Target, a PTS sugar transporter from Arcanobacterium (possibly a single domain of it): MRITEEVAAERPHLQAEEVVAACGGITNIRRIDGSISRITLFLFDMTLVDVLRLRQMGIYSVVIQKESVQLIIGPEAETLLYKIAEKFGNPEEKF

Starting binder, a nanobody of 126 residues: QVQLVESGGGLVQAGDSLRLSCAASGRTFSRYDMGWFRQALGKEREFVAVISRRDGDTYYTDSVKGRFTISRDNAKNTVYLQMNSLKPEDTAVYYCARREWVFEISTRRLVPKYYWGQGTQVTVSS

This is the structural model for those sequences.
């Protein structure tokens, strides 16, 4: 397998489940706000944020606040938020 | 329309145990996170425990860790709160809650919407 093909295949997006897990799982999340280049996860327990895991995903700009973590992830932010909503939202009801 | 009916509250002594139940009407109970909140007189409603729509993932506020256990029975559309080693500080109205995630497209927000039961009183005497 050629290295260039694997690298190209690995760049398209962040995985919603892994981001949520690195923030303590869906049960730890109060809400998520999005913007053009960022998502902000408001959490019940800030000690569950796994910053190392976020950095291993390529999210190096992580802002820790009192009850939230802000992930600065660039133009993929809205896509990631939509993917989180799709996977964790109600499958029967439109949100 | 979902209805949540709590039961199992009452007056107990410090150190006692009590088990709350919450029966949920409506469809697809197994597809929703469920939780318990409580509100003491003169205070804001506070989070107690949540269990994901799949059994096994739970989270508890610090003051109840090790004493309270949330569980669910999807076949019976019921969520439970087992409360052990009760303290007077646990005195409150306990509310069952169903959490839904709503994506607000215009504001780019993923927000919870809670459906509340009417509550059940738990009173712990010293």
């Amino acid at each position: 397998m050629r290295i260039t093909e694997e690298v190209a295949a690995e760049r398209p997006h962040l995985q919603a489940e892994e981001v949520v897990a690195a923030c303590g799982g869906i049960t730890n999340i109060r809400r998520i706000d999005g913007s053009i280049s960022r998502i902000t996860l408001f959490l019940f327990d800030m000690t569950l944020v796994d910053v190392l895991r976020l950095r291993q995903m390529g999210i190096y700009s992580v802002v820790i606040q009192k009850e939230s973590v802000q992930l600065i992830i660039g133009p993929e932010a809205e896509t990631l938020l939509y993917k989180i909503a799709e996977k964790f939202g109600n499958p029967e009801e439109k949100f | 329309q979902v209805q949540l009916v709590e039961s199992g509250g009452g007056l107990v002594q410090a150190g006692d145990s009590l088990r709350l139940s919450c029966a949920a009407s409506g469809r697809t109970f197994s597809r929703y996170d469920m939780g318990w909140f409580r509100q003491a007189l003169g205070k804001e409603r506070e989070f107690v425990a949540v269990i994901s729509r799949r059994d096994g993932d739970t989270y508890y506020t610090d003051s109840v860790k090790g004493r309270f256990t949330i569980s669910r029975d999807n076949a019976k559309n019921t969520v439970y709160l087992q409360m052990n080693s009760l303290k007077p500080e646990d005195t409150a109205v306990y509310y069952c809650a169903r959490r839904e995630w709503v994506f607000e497209i215009s504001t780019r927000r993923l927000v919870p919407k809670y459906y509340w039961g009417q509550g059940t009183q738990v009173t712990v005497s010293s």

The site on the target comprised the helical residues I26, T27 and N28, a strand running from R30 to G34, a patch around F44, D45 and L48, and the helix from E78 to F88 with the loop that follows it. The starting binder laid its CDR3 along the strand and the neighbouring helices, its CDR2 near T27, F44 and F88, and its CDR1 near P91. Numbering is sequential along each chain and follows no antibody scheme. All structures and binding outcomes here were computed, and none was measured.

The R31→L substitution, in the binder's CDR1, reduced predicted affinity for the target. The arginine had rested against target P91, and with leucine there was no reliable model of the complex. A hydrophobic side chain may have been poorly suited to this polar edge of the site.

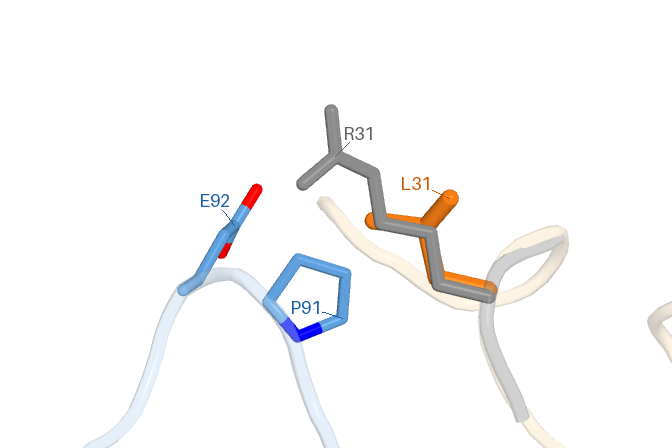
R31→L laid onto the earlier pose near target P91 and E92, with the old side chain in gray, the new one in orange and target residues in blue. Dashes in these pictures mark polar contacts in a single prediction; the text follows the consensus of the predictions, so the two can differ.

With R53→W in CDR2, the modelled association with the target seemed to deteriorate. The arginine had hydrogen-bonded to the backbone of target K87 and F88 and lain against F88, at a helix end where free carbonyls tend to welcome a positive charge. Tryptophan, bulky and uncharged, probably could not do the same job, and the variant had no well-defined pose.

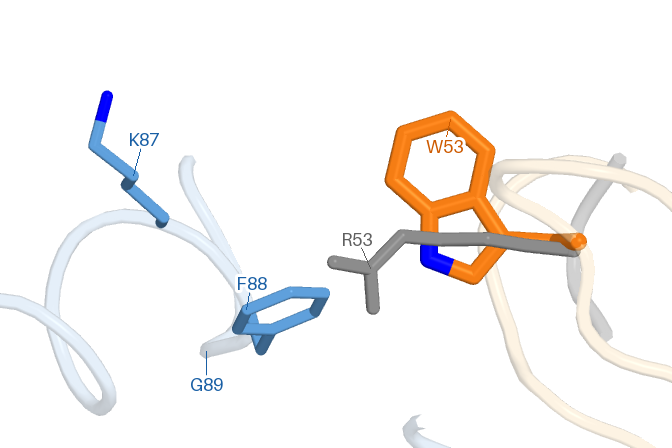
R53→W laid onto the earlier pose, beside target K87, F88 and G89.

The outcome of Y32→W in CDR1 was no real change in predicted binding. The tyrosine had only grazed target N90, whereas the larger ring lay against both N90 and E93. Extra contact with these polar loop residues apparently added little, and the starting design remained the current lead.

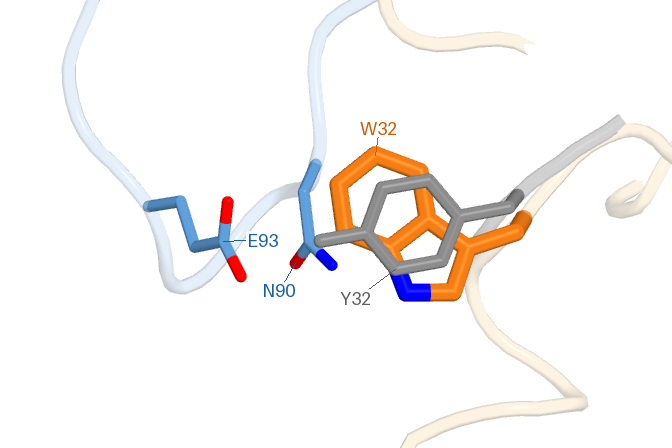
Y32→W beside target N90 and E93.

According to the prediction, R53→G made the binder worse at holding the target. Glycine removed the side chain that had reached target K87 and F88, and no dependable pose emerged. Since a very large and a very small replacement had both lost ground, the arginine appeared to be doing useful work in this design.

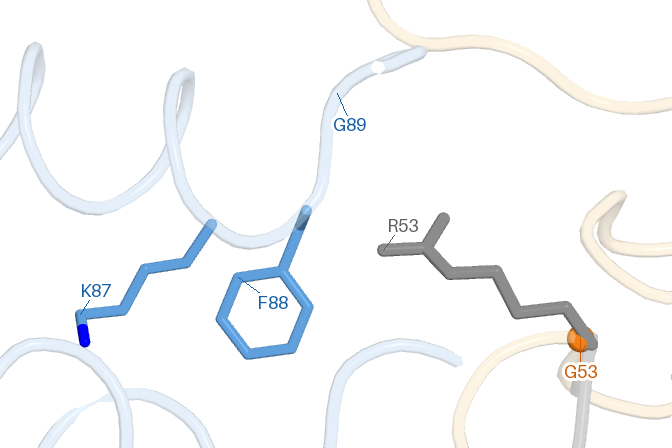
R53→G laid onto the earlier pose, beside target K87, F88 and G89.

The Y59→L variant, altered in CDR2, gained a great deal of predicted affinity. The tyrosine had leaned on target F44, D45 and L48. Leucine kept F44 but otherwise turned to T27 and N28, and binder K65, in the framework, formed a new salt bridge with target D45. The smaller aliphatic side chain may have let this face of the binder settle closer while leaving D45 free for the lysine. This variant became the current lead.

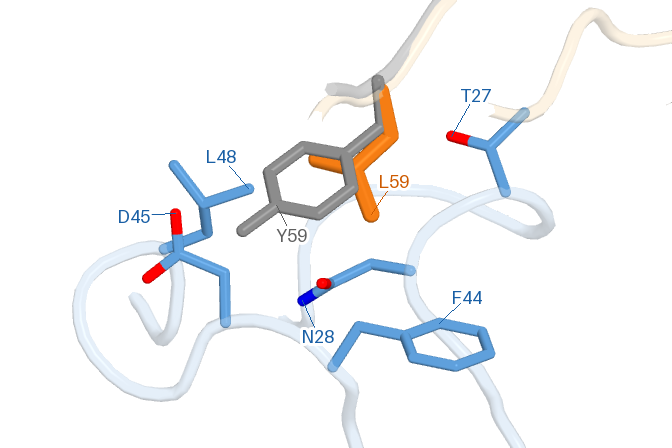
Y59→L among target T27, N28, F44, D45 and L48.

The R108→Q substitution, in CDR3, was neutral with respect to predicted affinity. Glutamine gave up the salt bridge to target E78 but kept the contact with G34, including the backbone-to-backbone hydrogen bond. This suggested that the main chain mattered more here than the charge. The lead was unchanged.

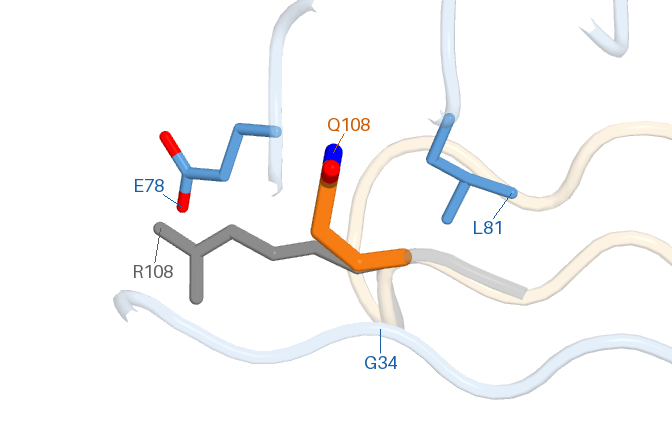
R108→Q near target G34, E78 and L81.

With T107→R, one position earlier in CDR3, the modelled association seemed to hold. Threonine and arginine alike only brushed target G34. Binder R109 lost its salt bridge to target D33 without evident cost, so that ion pair also looked dispensable. The swap was not kept.

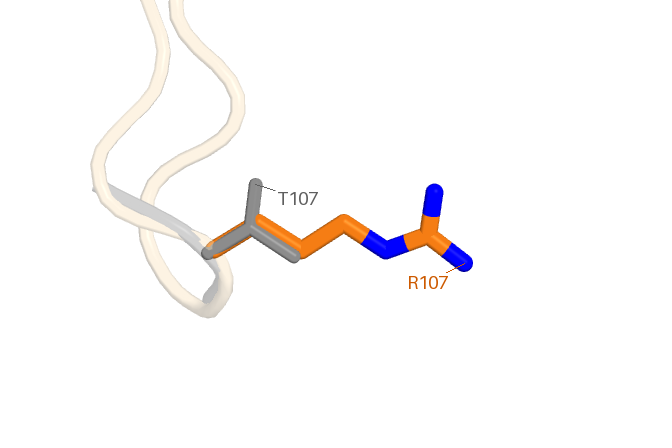
T107→R, with no target residue close enough to be drawn.

The outcome of R31→S + R108→Y was no real change in computed binding. In the current lead, binder residue 31 hydrogen-bonded to target N90 through its backbone, and serine preserved that bond. Tyrosine at 108 kept the main-chain link to target G34 and replaced the salt bridge with packing against E78 and L81. Both backbone interactions survived, which may explain the tolerance, though the swaps were not tested separately. Neither was carried forward.

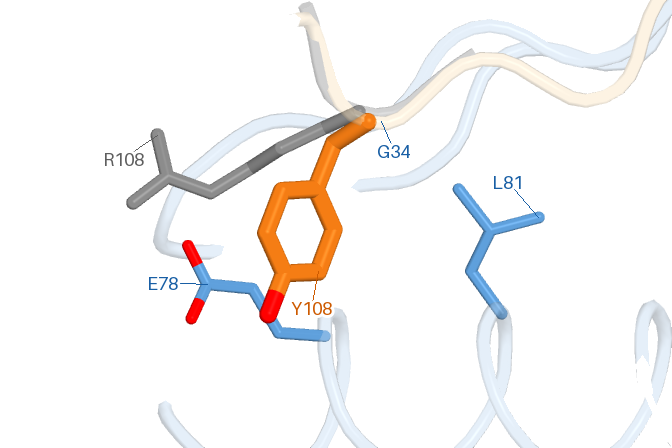
R108→Y near target G34, E78 and L81.

According to the prediction, L110→W in CDR3 made the binder much worse at holding the target. The leucine had paired its backbone with target I32 and tucked its side chain among I32, I84 and A85, a hydrophobic pocket between strand and helix. The tryptophan variant could not be placed with confidence, plausibly because the double ring was too large for that pocket.

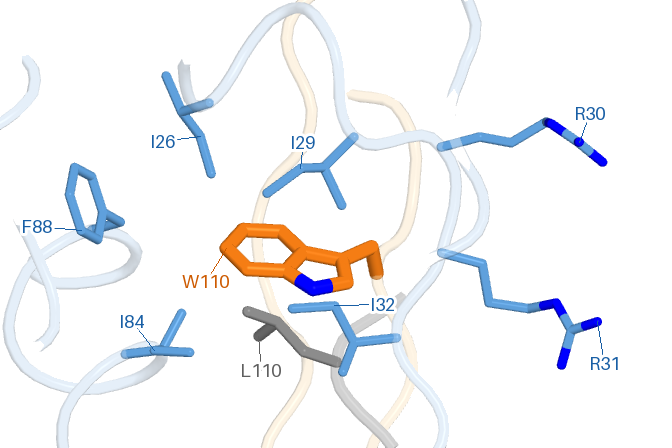
L110→W among target I26, I29, R30, R31, I32, I84 and F88.

The L59→I variant gained predicted affinity. Isoleucine stayed against target T27 and N28 but drew back from F44, while binder R53 picked up a hydrogen bond to the backbone of target G89. Branching closer to the main chain may have seated CDR2 more favorably, although the local contacts did not explain the gain. This became the current lead.

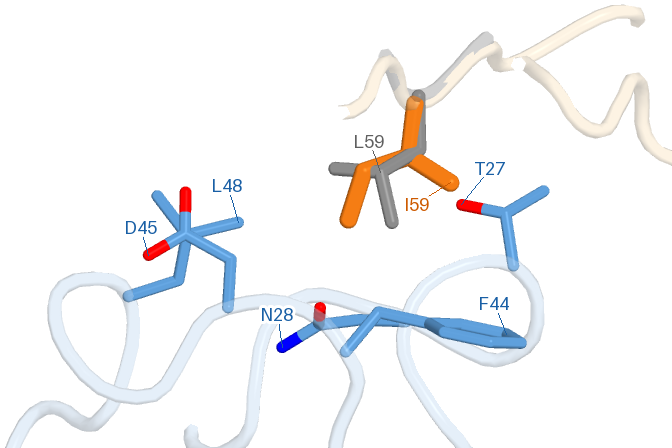
L59→I among target T27, N28, F44, D45 and L48.

The paired substitution R53→Y + L110→F enhanced predicted affinity. Tyrosine at 53 gave up the hydrogen bonds to the backbone of target F88 and G89 and made only glancing contact with N90. Phenylalanine at 110 kept the backbone pairing with target I32 and the packing on I32 and A85, and extended to I84, F88 and G89. Elsewhere, binder V50 gained contact with target F44, and binder W101 lost contact with G89.

A single ring appeared to fill the pocket more fully than leucine, but neither swap was tested alone, so the credit could not be assigned. The arginine at 53 was evidently replaceable in this setting. Both swaps entered the current lead, in which I59 again touched target F44.

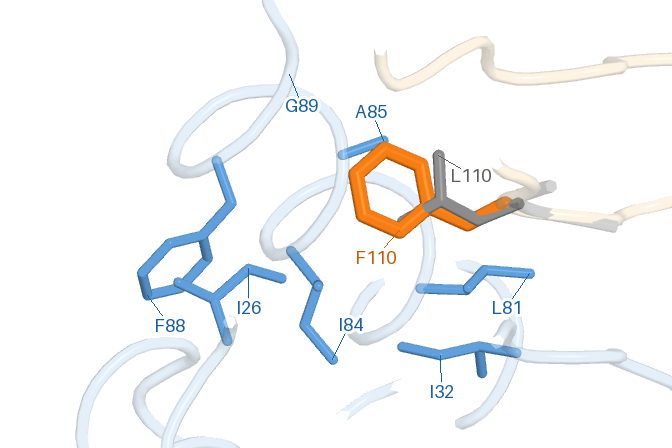
L110→F among target I26, I32, L81, I84, A85, F88 and G89.

With Y32→G + I59→F, the modelled association seemed to deteriorate sharply. The first swap removed a ring that now lay against target N90, and the second put a ring where isoleucine had fitted against T27, N28 and F44. No trustworthy pose remained. Lost support in CDR1, crowding at CDR2 or both could have been responsible.

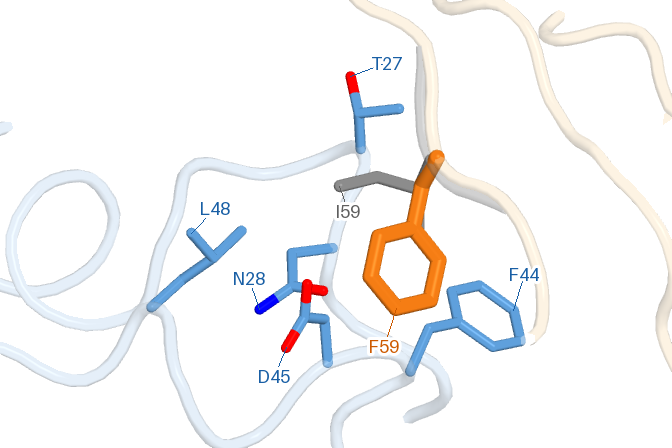
I59→F laid onto the earlier pose, among target T27, N28, F44, D45 and L48.

The outcome of R108→G + F110→Y was a large loss of predicted binding. The pose shifted, and the backbone hydrogen bonds to target G34 and I32 both disappeared. Glycine lost the salt bridge to E78 and merely skimmed Y82, while tyrosine retained only A85 and G89 from the pocket. Binder R31 and W101 lost their backbone bonds to target N90, and W101 moved from I26 to F88. A new hydrogen bond from binder S52 to target T27 did not compensate. Glycine may have loosened the loop, or the hydroxyl may have been unwelcome in a hydrophobic pocket, and this variant could not distinguish the two.

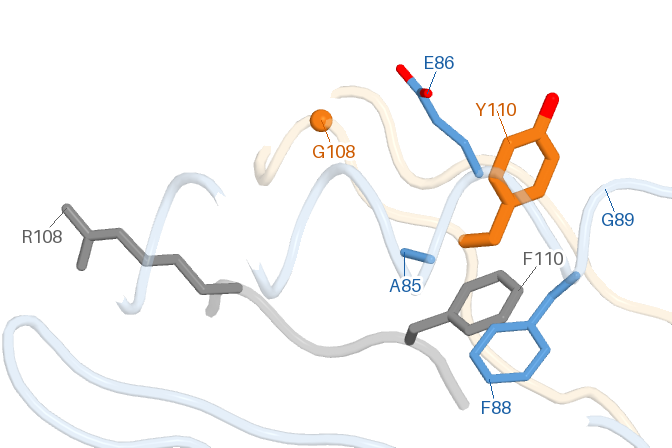
R108→G + F110→Y with the old binder laid onto the new pose, near target A85, E86, F88 and G89.

According to the prediction, R31→M made the binder far worse at holding the target. The arginine's backbone had hydrogen-bonded to target N90, and with methionine the complex could not be modelled reliably. A backbone bond does not explain such sensitivity to the side chain. However, leucine had also lost ground and serine had been tolerated in a double swap, which hinted at a preference for polar residues.

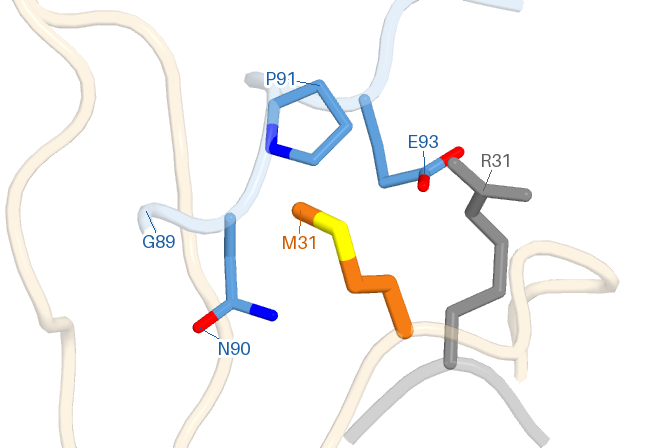
R31→M laid onto the earlier pose, near target G89, N90, P91 and E93.

The D57→N variant, altered in CDR2, kept its predicted affinity. Aspartate and asparagine each made only marginal contact with target G24 and T27, so the charge at this rim position seemed unimportant. The lead stayed as it was.

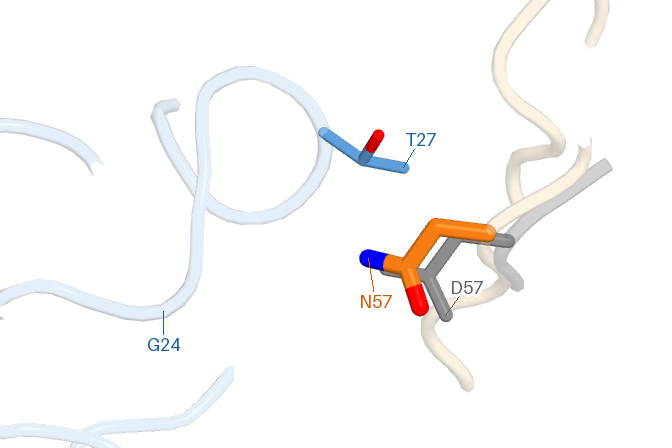
D57→N near target G24 and T27.

The I59→Y substitution, which restored the starting residue, greatly reduced predicted affinity. Tyrosine left target T27 and N28, lay against F44 and D45, and hydrogen-bonded to the F44 backbone. Binder V50 lost contact with target F44 and binder S52 with T27, although binder W101 gained a backbone-to-backbone bond with target N90. The ring probably propped CDR2 away from the surface, at a cost that the new hydrogen bonds did not repay.

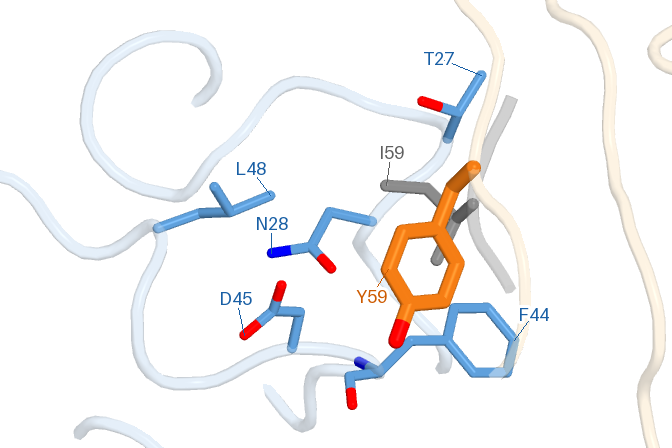
I59→Y among target T27, N28, F44, D45 and L48.

With V50→S in CDR2, the modelled association seemed to deteriorate severely. The valine had sat against both target T27 and F44, and the serine variant had no convincing pose. A smaller, polar side chain likely left a gap in the hydrophobic patch shared with binder I59.

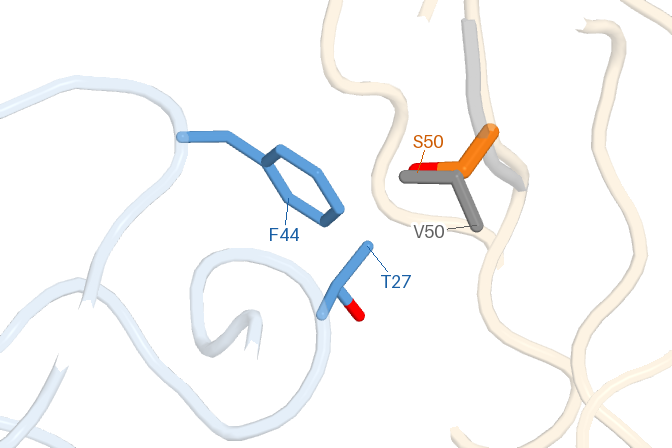
V50→S laid onto the earlier pose, beside target T27 and F44.

The best design overall carried R53→Y + Y59→I + L110→F. It was predicted to bind far better than the start, with a confidently modelled interface in which binder R54 made the contacts with target K87 and F88 that R53 had originally made.

Final sequence: QVQLVESGGGLVQAGDSLRLSCAASGRTFSRYDMGWFRQALGKEREFVAVISYRDGDTIYTDSVKGRFTISRDNAKNTVYLQMNSLKPEDTAVYYCARREWVFEISTRRFVPKYYWGQGTQVTVSS

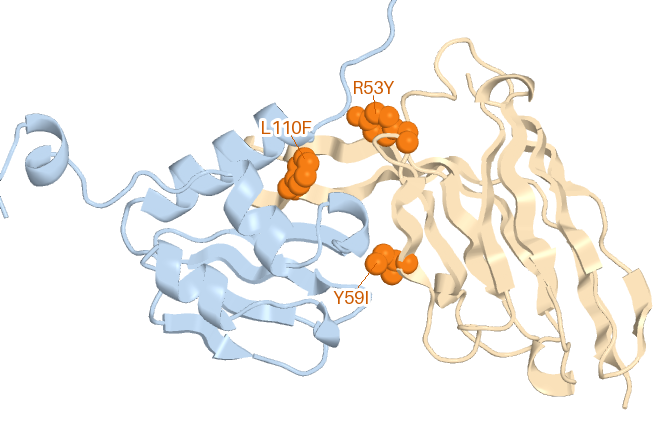
The final complex, with the target in pale blue, the binder in pale orange and the side chains that differ from the start as orange spheres.

For this target, the predictions favored a binder that covered two largely hydrophobic areas and paired its backbone with the strand. At target T27, N28 and F44, they favored compact, branched aliphatic side chains, valine at binder 50 and isoleucine at 59, with binder K65 reaching target D45. In the pocket around target I32, I84, A85 and F88, they accepted leucine at binder 110, and phenylalanine when introduced with Y53. Binder 108 and 110 supplied the main-chain bonds to target G34 and I32. Binder R99, W101 and F103 also carried the modelled interface but were never varied.

The charges at binder 57 and 108 appeared optional, and arginine at 107 or a larger ring at 32 brought no predicted benefit. The predictions argued against tyrosine at 59, serine at 50, tryptophan at 110, leucine or methionine at 31, and tryptophan or glycine at 53. They also disfavored Y32→G + I59→F and R108→G + F110→Y, though only as pairs.